# An antibody Fv against a helical face of a BlaI/MecI/CopY family regulator

## The target surface

The binder covers a mostly helical face of a BlaI/MecI/CopY family transcriptional regulator from Gemmataceae. This surface is rich in threonine, carries both acidic and basic side chains, and is bordered by loops. The binder is an antibody Fv made of a heavy (VH) and a light (VL) variable domain. All structures and binding outcomes described here are computational estimates, and none has been measured.

Target sequence: MADNRPDLSDTERDVLKALWEHGPCPVRKLLEVFQDQGRLWAYTTLQTLLTRLTGKGYARSEKSGTALNYEATLSKEEFLQDRLTALADDVCDGTSSPLMLALVEGGKLSAQEIEQLRAMLDHLEEEGKKPQKGDR

Starting Fv sequence: VH: EVQLQESGPGLVKPSQSLSLTCTVTGYSITSPAFWNWLRQLPGNKLEWMGYINYKGQTFYNPSLKRRISITRDTSKNQFFLQLNSVTTEDTATYYCARTLSYDTFAFGYWGQGTSVTVSS VL: DIQMTQTTSSLSASLGDRVTISCRASQDIDKYLNWYQQKPDGTVKLLIYYTSKLQSGVPSRFSGSGSGTDYSLTISNLDQDDIATYFCQQDFGLPFTFGGGTKLEIK

The predicted pose of the binder on its target:
Amino acid sequence: MADNRPDLSDTERDVLKALWEHGPCPVRKLLEVFQDQGRLWAYTTLQTLLTRLTGKGYARSEKSGTALNYEATLSKEEFLQDRLTALADDVCDGTSSPLMLALVEGGKLSAQEIEQLRAMLDHLEEEGKKPQKGDR
Amino acid sequence: EVQLQESGPGLVKPSQSLSLTCTVTGYSITSPAFWNWLRQLPGNKLEWMGYINYKGQTFYNPSLKRRISITRDTSKNQFFLQLNSVTTEDTATYYCARTLSYDTFAFGYWGQGTSVTVSS
Amino acid sequence: DIQMTQTTSSLSASLGDRVTISCRASQDIDKYLNWYQQKPDGTVKLLIYYTSKLQSGVPSRFSGSGSGTDYSLTISNLDQDDIATYFCQQDFGLPFTFGGGTKLEIK
């Protein structure tokens, strides 16, 4: 399948984040979440945002009993991988190193995050020493 | 090229029903998009009336909910407006329109509009 | 329902001018704001969607901006073809609603 999903608006991203935290759940539950944040949306406003997310492939709905429940189609990790791949294809000719260098040079990483990245890179190096099964 | 064309009677008597057809060419109405009816009342008042989407689901403006019906015929690539119990306040130019896509709800494609007068 | 207000109902300007048309929403619509052009013959065309995204085939002298409740359409280098009525419309929530329009005349 195509992994190159459309971009999200800021509001659509906020709704997606709520689905990661509270889904699967009905629209009314999500409405309460946003009301607690001071966003006084009509039910039909949130329903419209969920329709957009569904059309973009970031949400799906499923009937559970009498209620229609929404959930994210991707985990947060899958979403990040999807968005970074799309960005690399668009401005980096499909390579990831310019994106990683931009993050490192931006100074936005904590010492803990740097250590996590080091561990992940070490793991990828060990995977590369094993017989490969499908190269990227 | 996507084209939409409204058709129907230009004159309707009060208390009768208004029926309009939107004929779509260059795009299947079962392909992902939302199919809308709008009207322009006197004084430049544009009002969204409702839609039928590519899955056949409908949503109507609450101001019209008890009087409006939107249906489609996929074999003719047409969708329809029925507005019941009309009064002179329903005199308007009626438009059909398609959204840019199934997830972008701006009206990217419009019919030319058809004038409907409600009069005895 | 979210009400959309265009306080300027008509506007007169000269060829080559820059004009700005304002639109205000009754609540924050988070940039879900579209602009349409209606020519005198009644035909309607999408110009701008999501506040600032230019529809295919629309000249770059049209631009949009805004956030929250306040939005504007700017037309640079006015051309005779720009004689029209301009409408804003929100698609943040159903029912979708339009402003009252701003009629642009060129002297």

Numbering runs sequentially along each chain and follows no antibody scheme. Binder residues carry the prefix VH or VL, and residues without a prefix belong to the target.

In the starting model, VL D91 forms a salt bridge and a backbone hydrogen bond with R52. VH F105 rests against T48, T51 and R52, while VL Y32 lies against L49 and R52 and hydrogen-bonds to S9 and E12. VL F92 covers W41, T45 and L49, and VL D30 hydrogen-bonds to T11. T44 meets VH F59 and the backbone of VL L94. In CDR-H3, VH Y102 hydrogen-bonds to the backbone of G55, and VH D103 touches G55 and K56.

Each design adds mutations to the working design, meaning the best one so far, and is compared with it.

## The helical face from T44 to K56

With VH F105->M + VL Y32->W, the binder is expected to bind far less tightly. Both original rings lie against R52. Methionine replaces a flat surface with a flexible chain, and tryptophan is bulkier than tyrosine and lacks a hydroxyl to offer S9 and E12. Either change could disturb the fit, but this design cannot be placed reliably on the target, so its contacts are unknown. Neither mutation is kept.

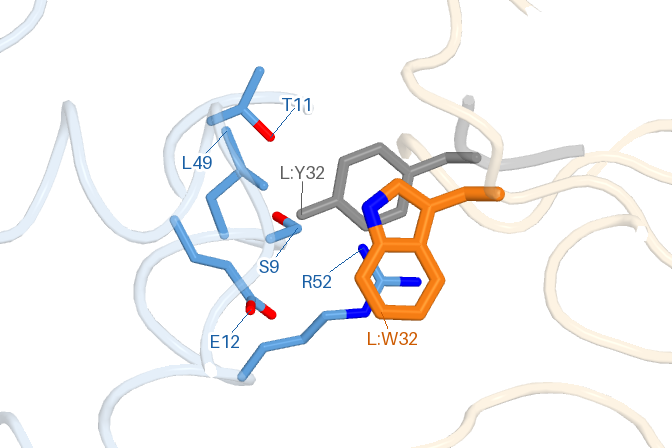
VL Y32->W is shown with S9, T11, E12, L49 and R52, with the old side chain in gray, the new one in orange and target residues in blue. Each close-up shows one of several predicted models, with close polar atoms joined by dashes; the text goes by what most predictions agree on, which may be fewer bonds.

With VL Y50->Q + VL L94->Y in place, the target is predicted to be engaged far worse than by the working design. VL Y50 only grazes S9, and VL L94 bonds to T44 through its backbone, which tyrosine could in principle also do. These contacts do not explain the loss, and no dependable model of the new complex emerges. The starting Fv remains the working design.

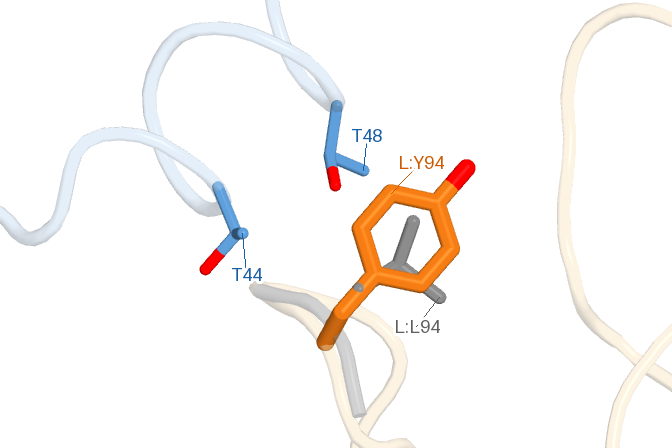
VL L94->Y is shown beside T44 and T48.

If the binder is given VH Y102->S + VH F105->D + VL D91->E, it will likely bind the target much worse. Serine removes the ring that lies on G55, and aspartate puts a charge where a phenyl ring covers T48, T51 and R52. Glutamate keeps the charge that pairs with R52 but extends it by one carbon. With the binding geometry unresolved, the loss cannot be assigned to any one mutation, and all are dropped.

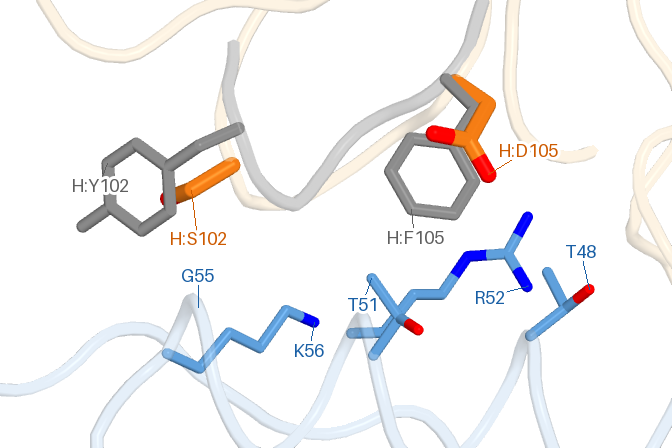
VH F105->D + VH Y102->S is overlaid on the earlier design's pose, with T48, T51, R52, G55 and K56.

Introducing VH Y102->F + VL G93->R + VL F96->Y is predicted to lower binding sharply. VH Y102 loses its hydroxyl next to G55. VL G93, which skims T44, T45 and T48, acquires a long cationic side chain, and VL F96 gains a hydroxyl near T48. Crowding against these threonines is one possible cause, although there is no trustworthy structure to confirm it. The working design is unchanged.

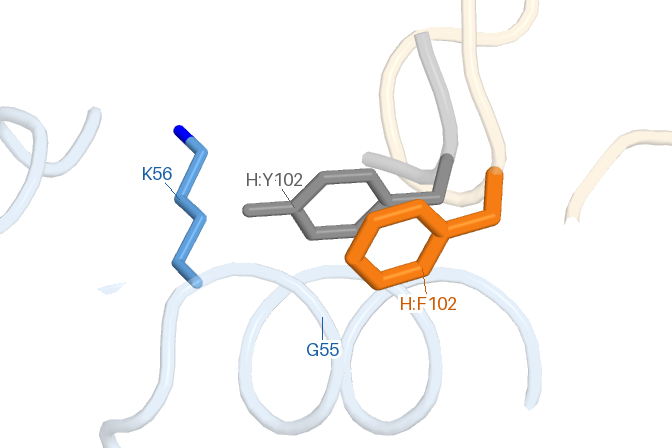
VH Y102->F is shown with G55 and K56.

## The flanks near K56, T51 and T45

If the binder takes on VH S101->P + VH T104->Y + VL Y50->L, its engagement with the target will likely be enhanced. VH T104 has no stable partner, whereas the new tyrosine lies against K56 and hydrogen-bonds to it. Tyrosine suits lysine because its ring can cover the aliphatic stem while its hydroxyl meets a polar group. VH P101, like the serine before it, makes no lasting contact but may stiffen the loop, and VL L50 still only brushes S9.

Neighbouring contacts also change. VH F34 reaches T51, and VH Y102 trades its hydrogen bond to G55 for packing against P6 and K56. VH D103 no longer lies against K56, nor VL D30 against T11. No mutation can be credited alone, and all three enter the working design.

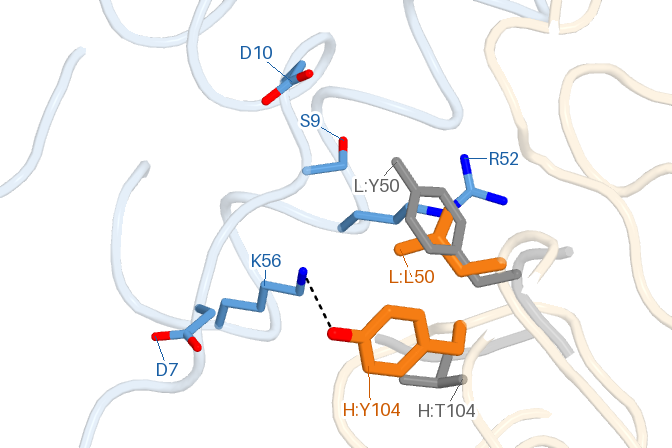
VH T104->Y + VL Y50->L is shown with D7, S9, D10, R52 and K56.

With VH F34->Y + VH F105->M, the binder is expected to bind much less tightly. Both phenylalanines touch T51 in the working design, and VH F105 also covers T48. The mutant has no well-defined placement. Methionine at VH 105 has now accompanied two large predicted losses, which suggests that this patch prefers a ring, although neither design isolates the change. Both mutations are discarded.

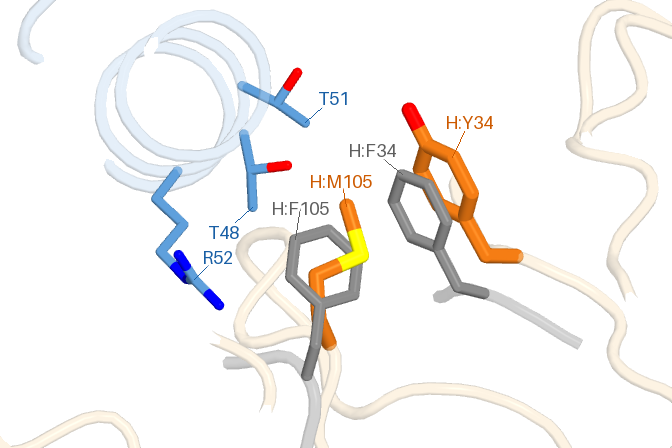
VH F105->M + VH F34->Y is shown with T48, T51 and R52.

With VH F34->P + VL L94->I in place, modelled engagement of the target is far poorer than with the working design. Proline removes the ring on T51 and constrains the CDR-H1 backbone. Isoleucine branches closer to the main chain than leucine, which could upset the packing and backbone hydrogen bond of VL L94 with T44. Both explanations are inferences, since the new contacts cannot be established, and the pair is not retained.

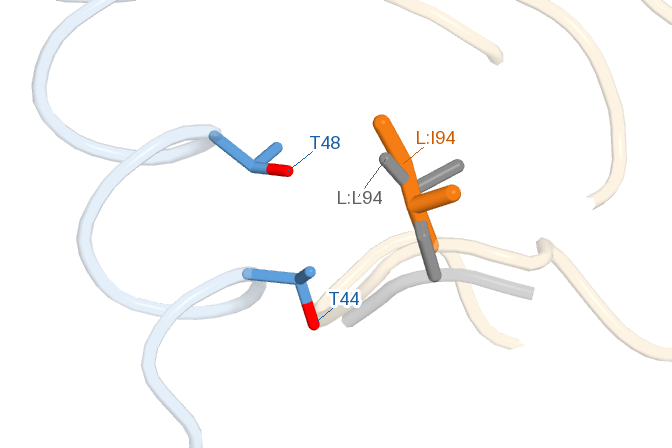
VL L94->I is shown beside T44 and T48.

If the binder is given VH Y102->F + VL G93->Q, it is predicted to bind the target better. VH F102 keeps the packing against P6 and K56, so those contacts apparently need no hydroxyl. Where glycine hardly reaches T45, VL Q93 hydrogen-bonds to it and rests against A42. A neutral amide is a natural partner for threonine, and these additions plausibly outweigh the lost hydrogen bond between VH Y104 and K56.

Both mutations are carried forward. VH Y102->F also appears in the earlier design with VL G93->R + VL F96->Y, so that loss probably reflects those companions or the different background.

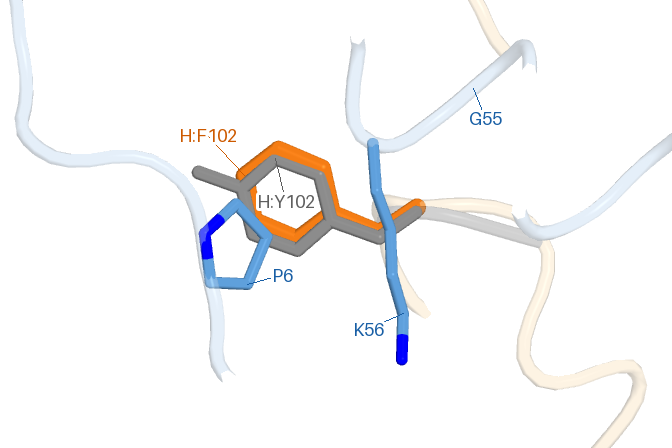
VH Y102->F is shown with P6, G55 and K56.

## The side chains around R52

Introducing VH F105->L + VL Y32->F + VL F92->E is expected to lower binding greatly. Leucine offers less flat surface to T48, T51 and R52. Phenylalanine at VL 32 cannot make side-chain hydrogen bonds to S9 and E12, and glutamate replaces the ring on W41 and T45 with a charge. Each change could be costly, but the prediction settles on no clear arrangement. The working design stands.

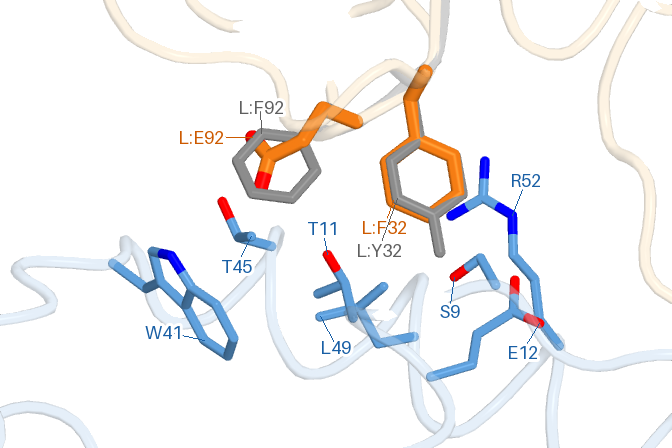
VL Y32->F + VL F92->E is overlaid on the earlier design's pose, with S9, T11, E12, W41, T45, L49 and R52.

If the binder takes on VH F102->Y + VL D91->Y, its predicted engagement is severely impaired. Tyrosine at VH 102 has already been accommodated against P6 and K56, so suspicion falls on VL Y91, which is bulky and cannot form the salt bridge with R52. The complex is too uncertain to check this reading, and neither mutation is adopted.

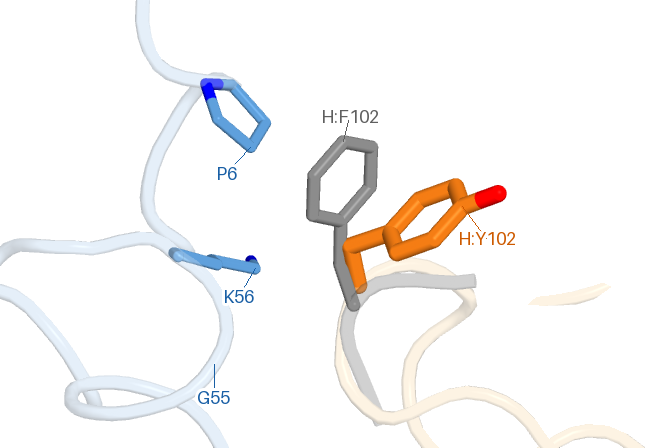
VH F102->Y is overlaid on the earlier design's pose, with P6, G55 and K56.

## The N-terminal segment and neighbouring K56

With VH F102->W + VH D103->Y, the binder is expected to bind less tightly. The larger tryptophan gives up P6 and K56 and only skims G55. VH Y103 takes over those two partners, where the aspartate had made just a glancing contact with R52. The packing is thus handed from one residue to the next, and the loop loses a negative charge near two basic side chains, which may explain the decline. The pair is set aside.

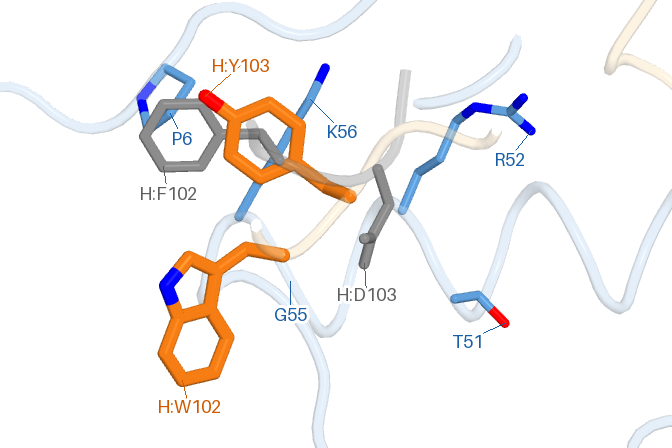
VH F102->W + VH D103->Y is shown with P6, T51, R52, G55 and K56.

With VL L50->Y + VL F96->M in place, the target is predicted to be engaged better than by the working design. The restored tyrosine now sits against S9, which leucine scarcely reaches. VL M96 has no persistent target contact, whereas the phenylalanine brushed T48. Closer packing at S9 may help, and methionine may act indirectly, but their contributions are not separated. Both join the working design.

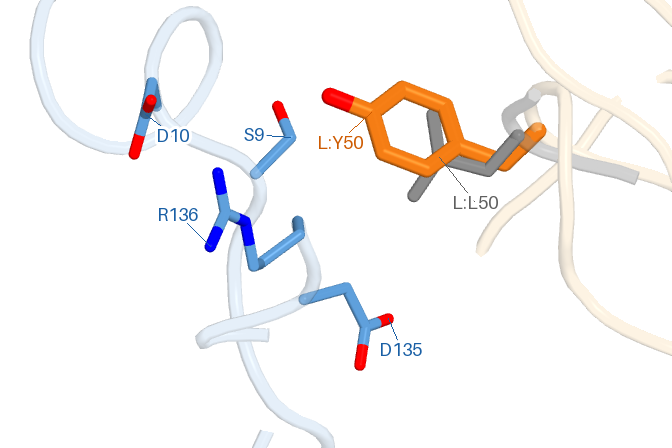
VL L50->Y is shown with S9, D10, D135 and R136.

If the binder is given VH F102->Q + VH Y104->D + VL D91->Y, it is expected to bind the target far worse. Glutamine exchanges the ring's packing on P6, G55 and K56 for faint contact with A2 and P6. VH D104, replacing a tyrosine that by now only grazes R52, forms a salt bridge with K56 but also approaches the like charge of E12. VL Y91 keeps the backbone hydrogen bond to R52 and loses the salt bridge.

The binder also shifts. VH P101 meets G55 and K56, VH F105 leaves T48 and T51 for K56, and VL F92 loses its backbone bond to T48. The new contacts apparently fail to compensate, and the mutations are not kept.

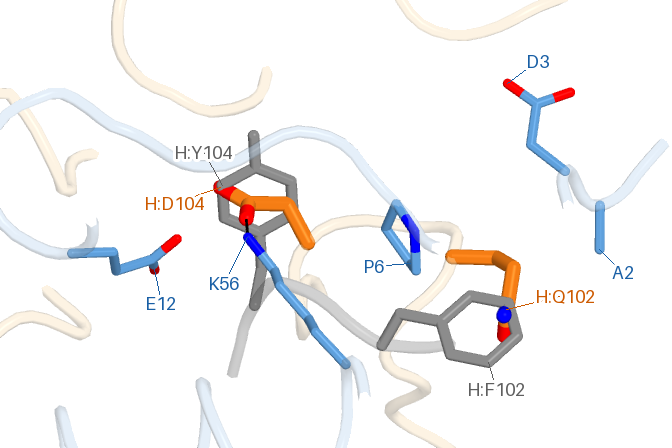
VH F102->Q + VH Y104->D is shown with A2, D3, P6, E12 and K56, with the old binder overlaid on the new pose.

Introducing VH F102->Y + VH Y104->R + VL D30->Y is predicted to reduce binding steeply. VH Y102 holds on to P6 but not to G55 or K56. VH R104 lies against T51, bringing a positive charge to a region where R52 and K56 may repel it. VL Y30 gives up the hydrogen bond to T11, although it packs against T11, W41 and T45 and bonds to W41. Added contacts therefore do not guarantee a better prediction, and the working design stays as it is.

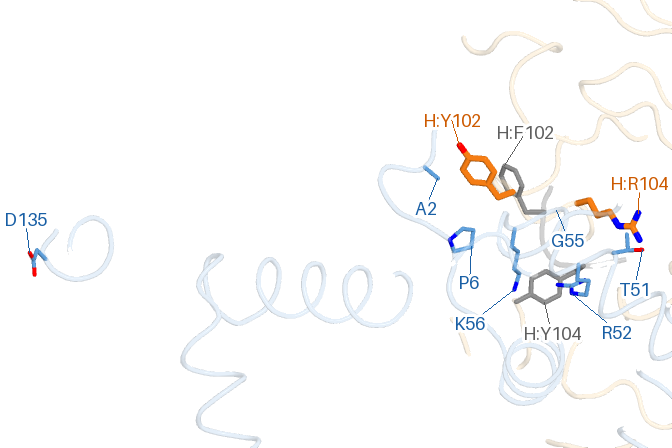
VH F102->Y + VH Y104->R is shown with A2, P6, T51, R52, G55, K56 and D135.

## The whole interface

The best design overall carries VH S101->P + VH Y102->F + VH T104->Y + VL G93->Q + VL F96->M, with VL Y50 back at its starting identity. It is predicted to bind far better than the starting Fv, and its interface is modelled with confidence.

Final Fv sequence: VH: EVQLQESGPGLVKPSQSLSLTCTVTGYSITSPAFWNWLRQLPGNKLEWMGYINYKGQTFYNPSLKRRISITRDTSKNQFFLQLNSVTTEDTATYYCARTLPFDYFAFGYWGQGTSVTVSS VL: DIQMTQTTSSLSASLGDRVTISCRASQDIDKYLNWYQQKPDGTVKLLIYYTSKLQSGVPSRFSGSGSGTDYSLTISNLDQDDIATYFCQQDFQLPMTFGGGTKLEIK

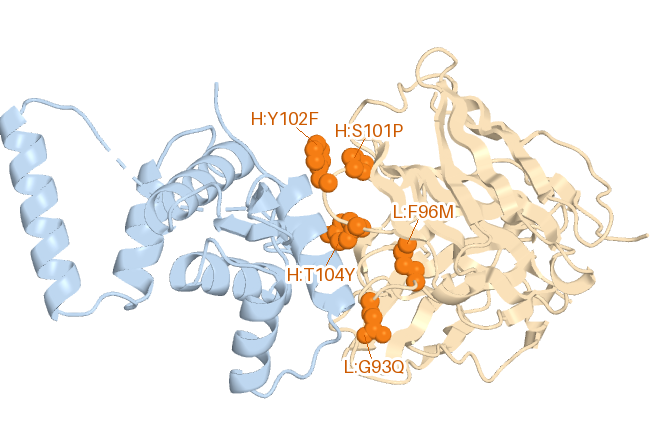
The whole final complex is shown with the target in pale blue, the binder in pale orange and the side chains that differ from the start as orange spheres.

The predictions favor a binder that surrounds R52 with an aspartate at VL 91, a phenylalanine at VH 105 that also covers T48 and T51, and a tyrosine at VL 32 that bonds to S9 and E12. Along the threonine-rich face, they favor phenylalanines at VL 92 and VH 34, a neutral glutamine at VL 93 for A42 and T45, and leucine at VL 94 against T44 and T48. At the edges, the preferred model has VH F102 on P6, G55 and K56, VH D103 paired with K56, VL Y50 on S9 and VL D30 bonded to T11.

The predictions disfavor designs that remove the rings or the salt bridge around R52, enlarge VH 102 to tryptophan or strip it of its ring, or place a charge at VH 104, VH 105, VL 92 or VL 93. Because every design combines mutations, these preferences are inferred from combinations and remain uncertain for any single position.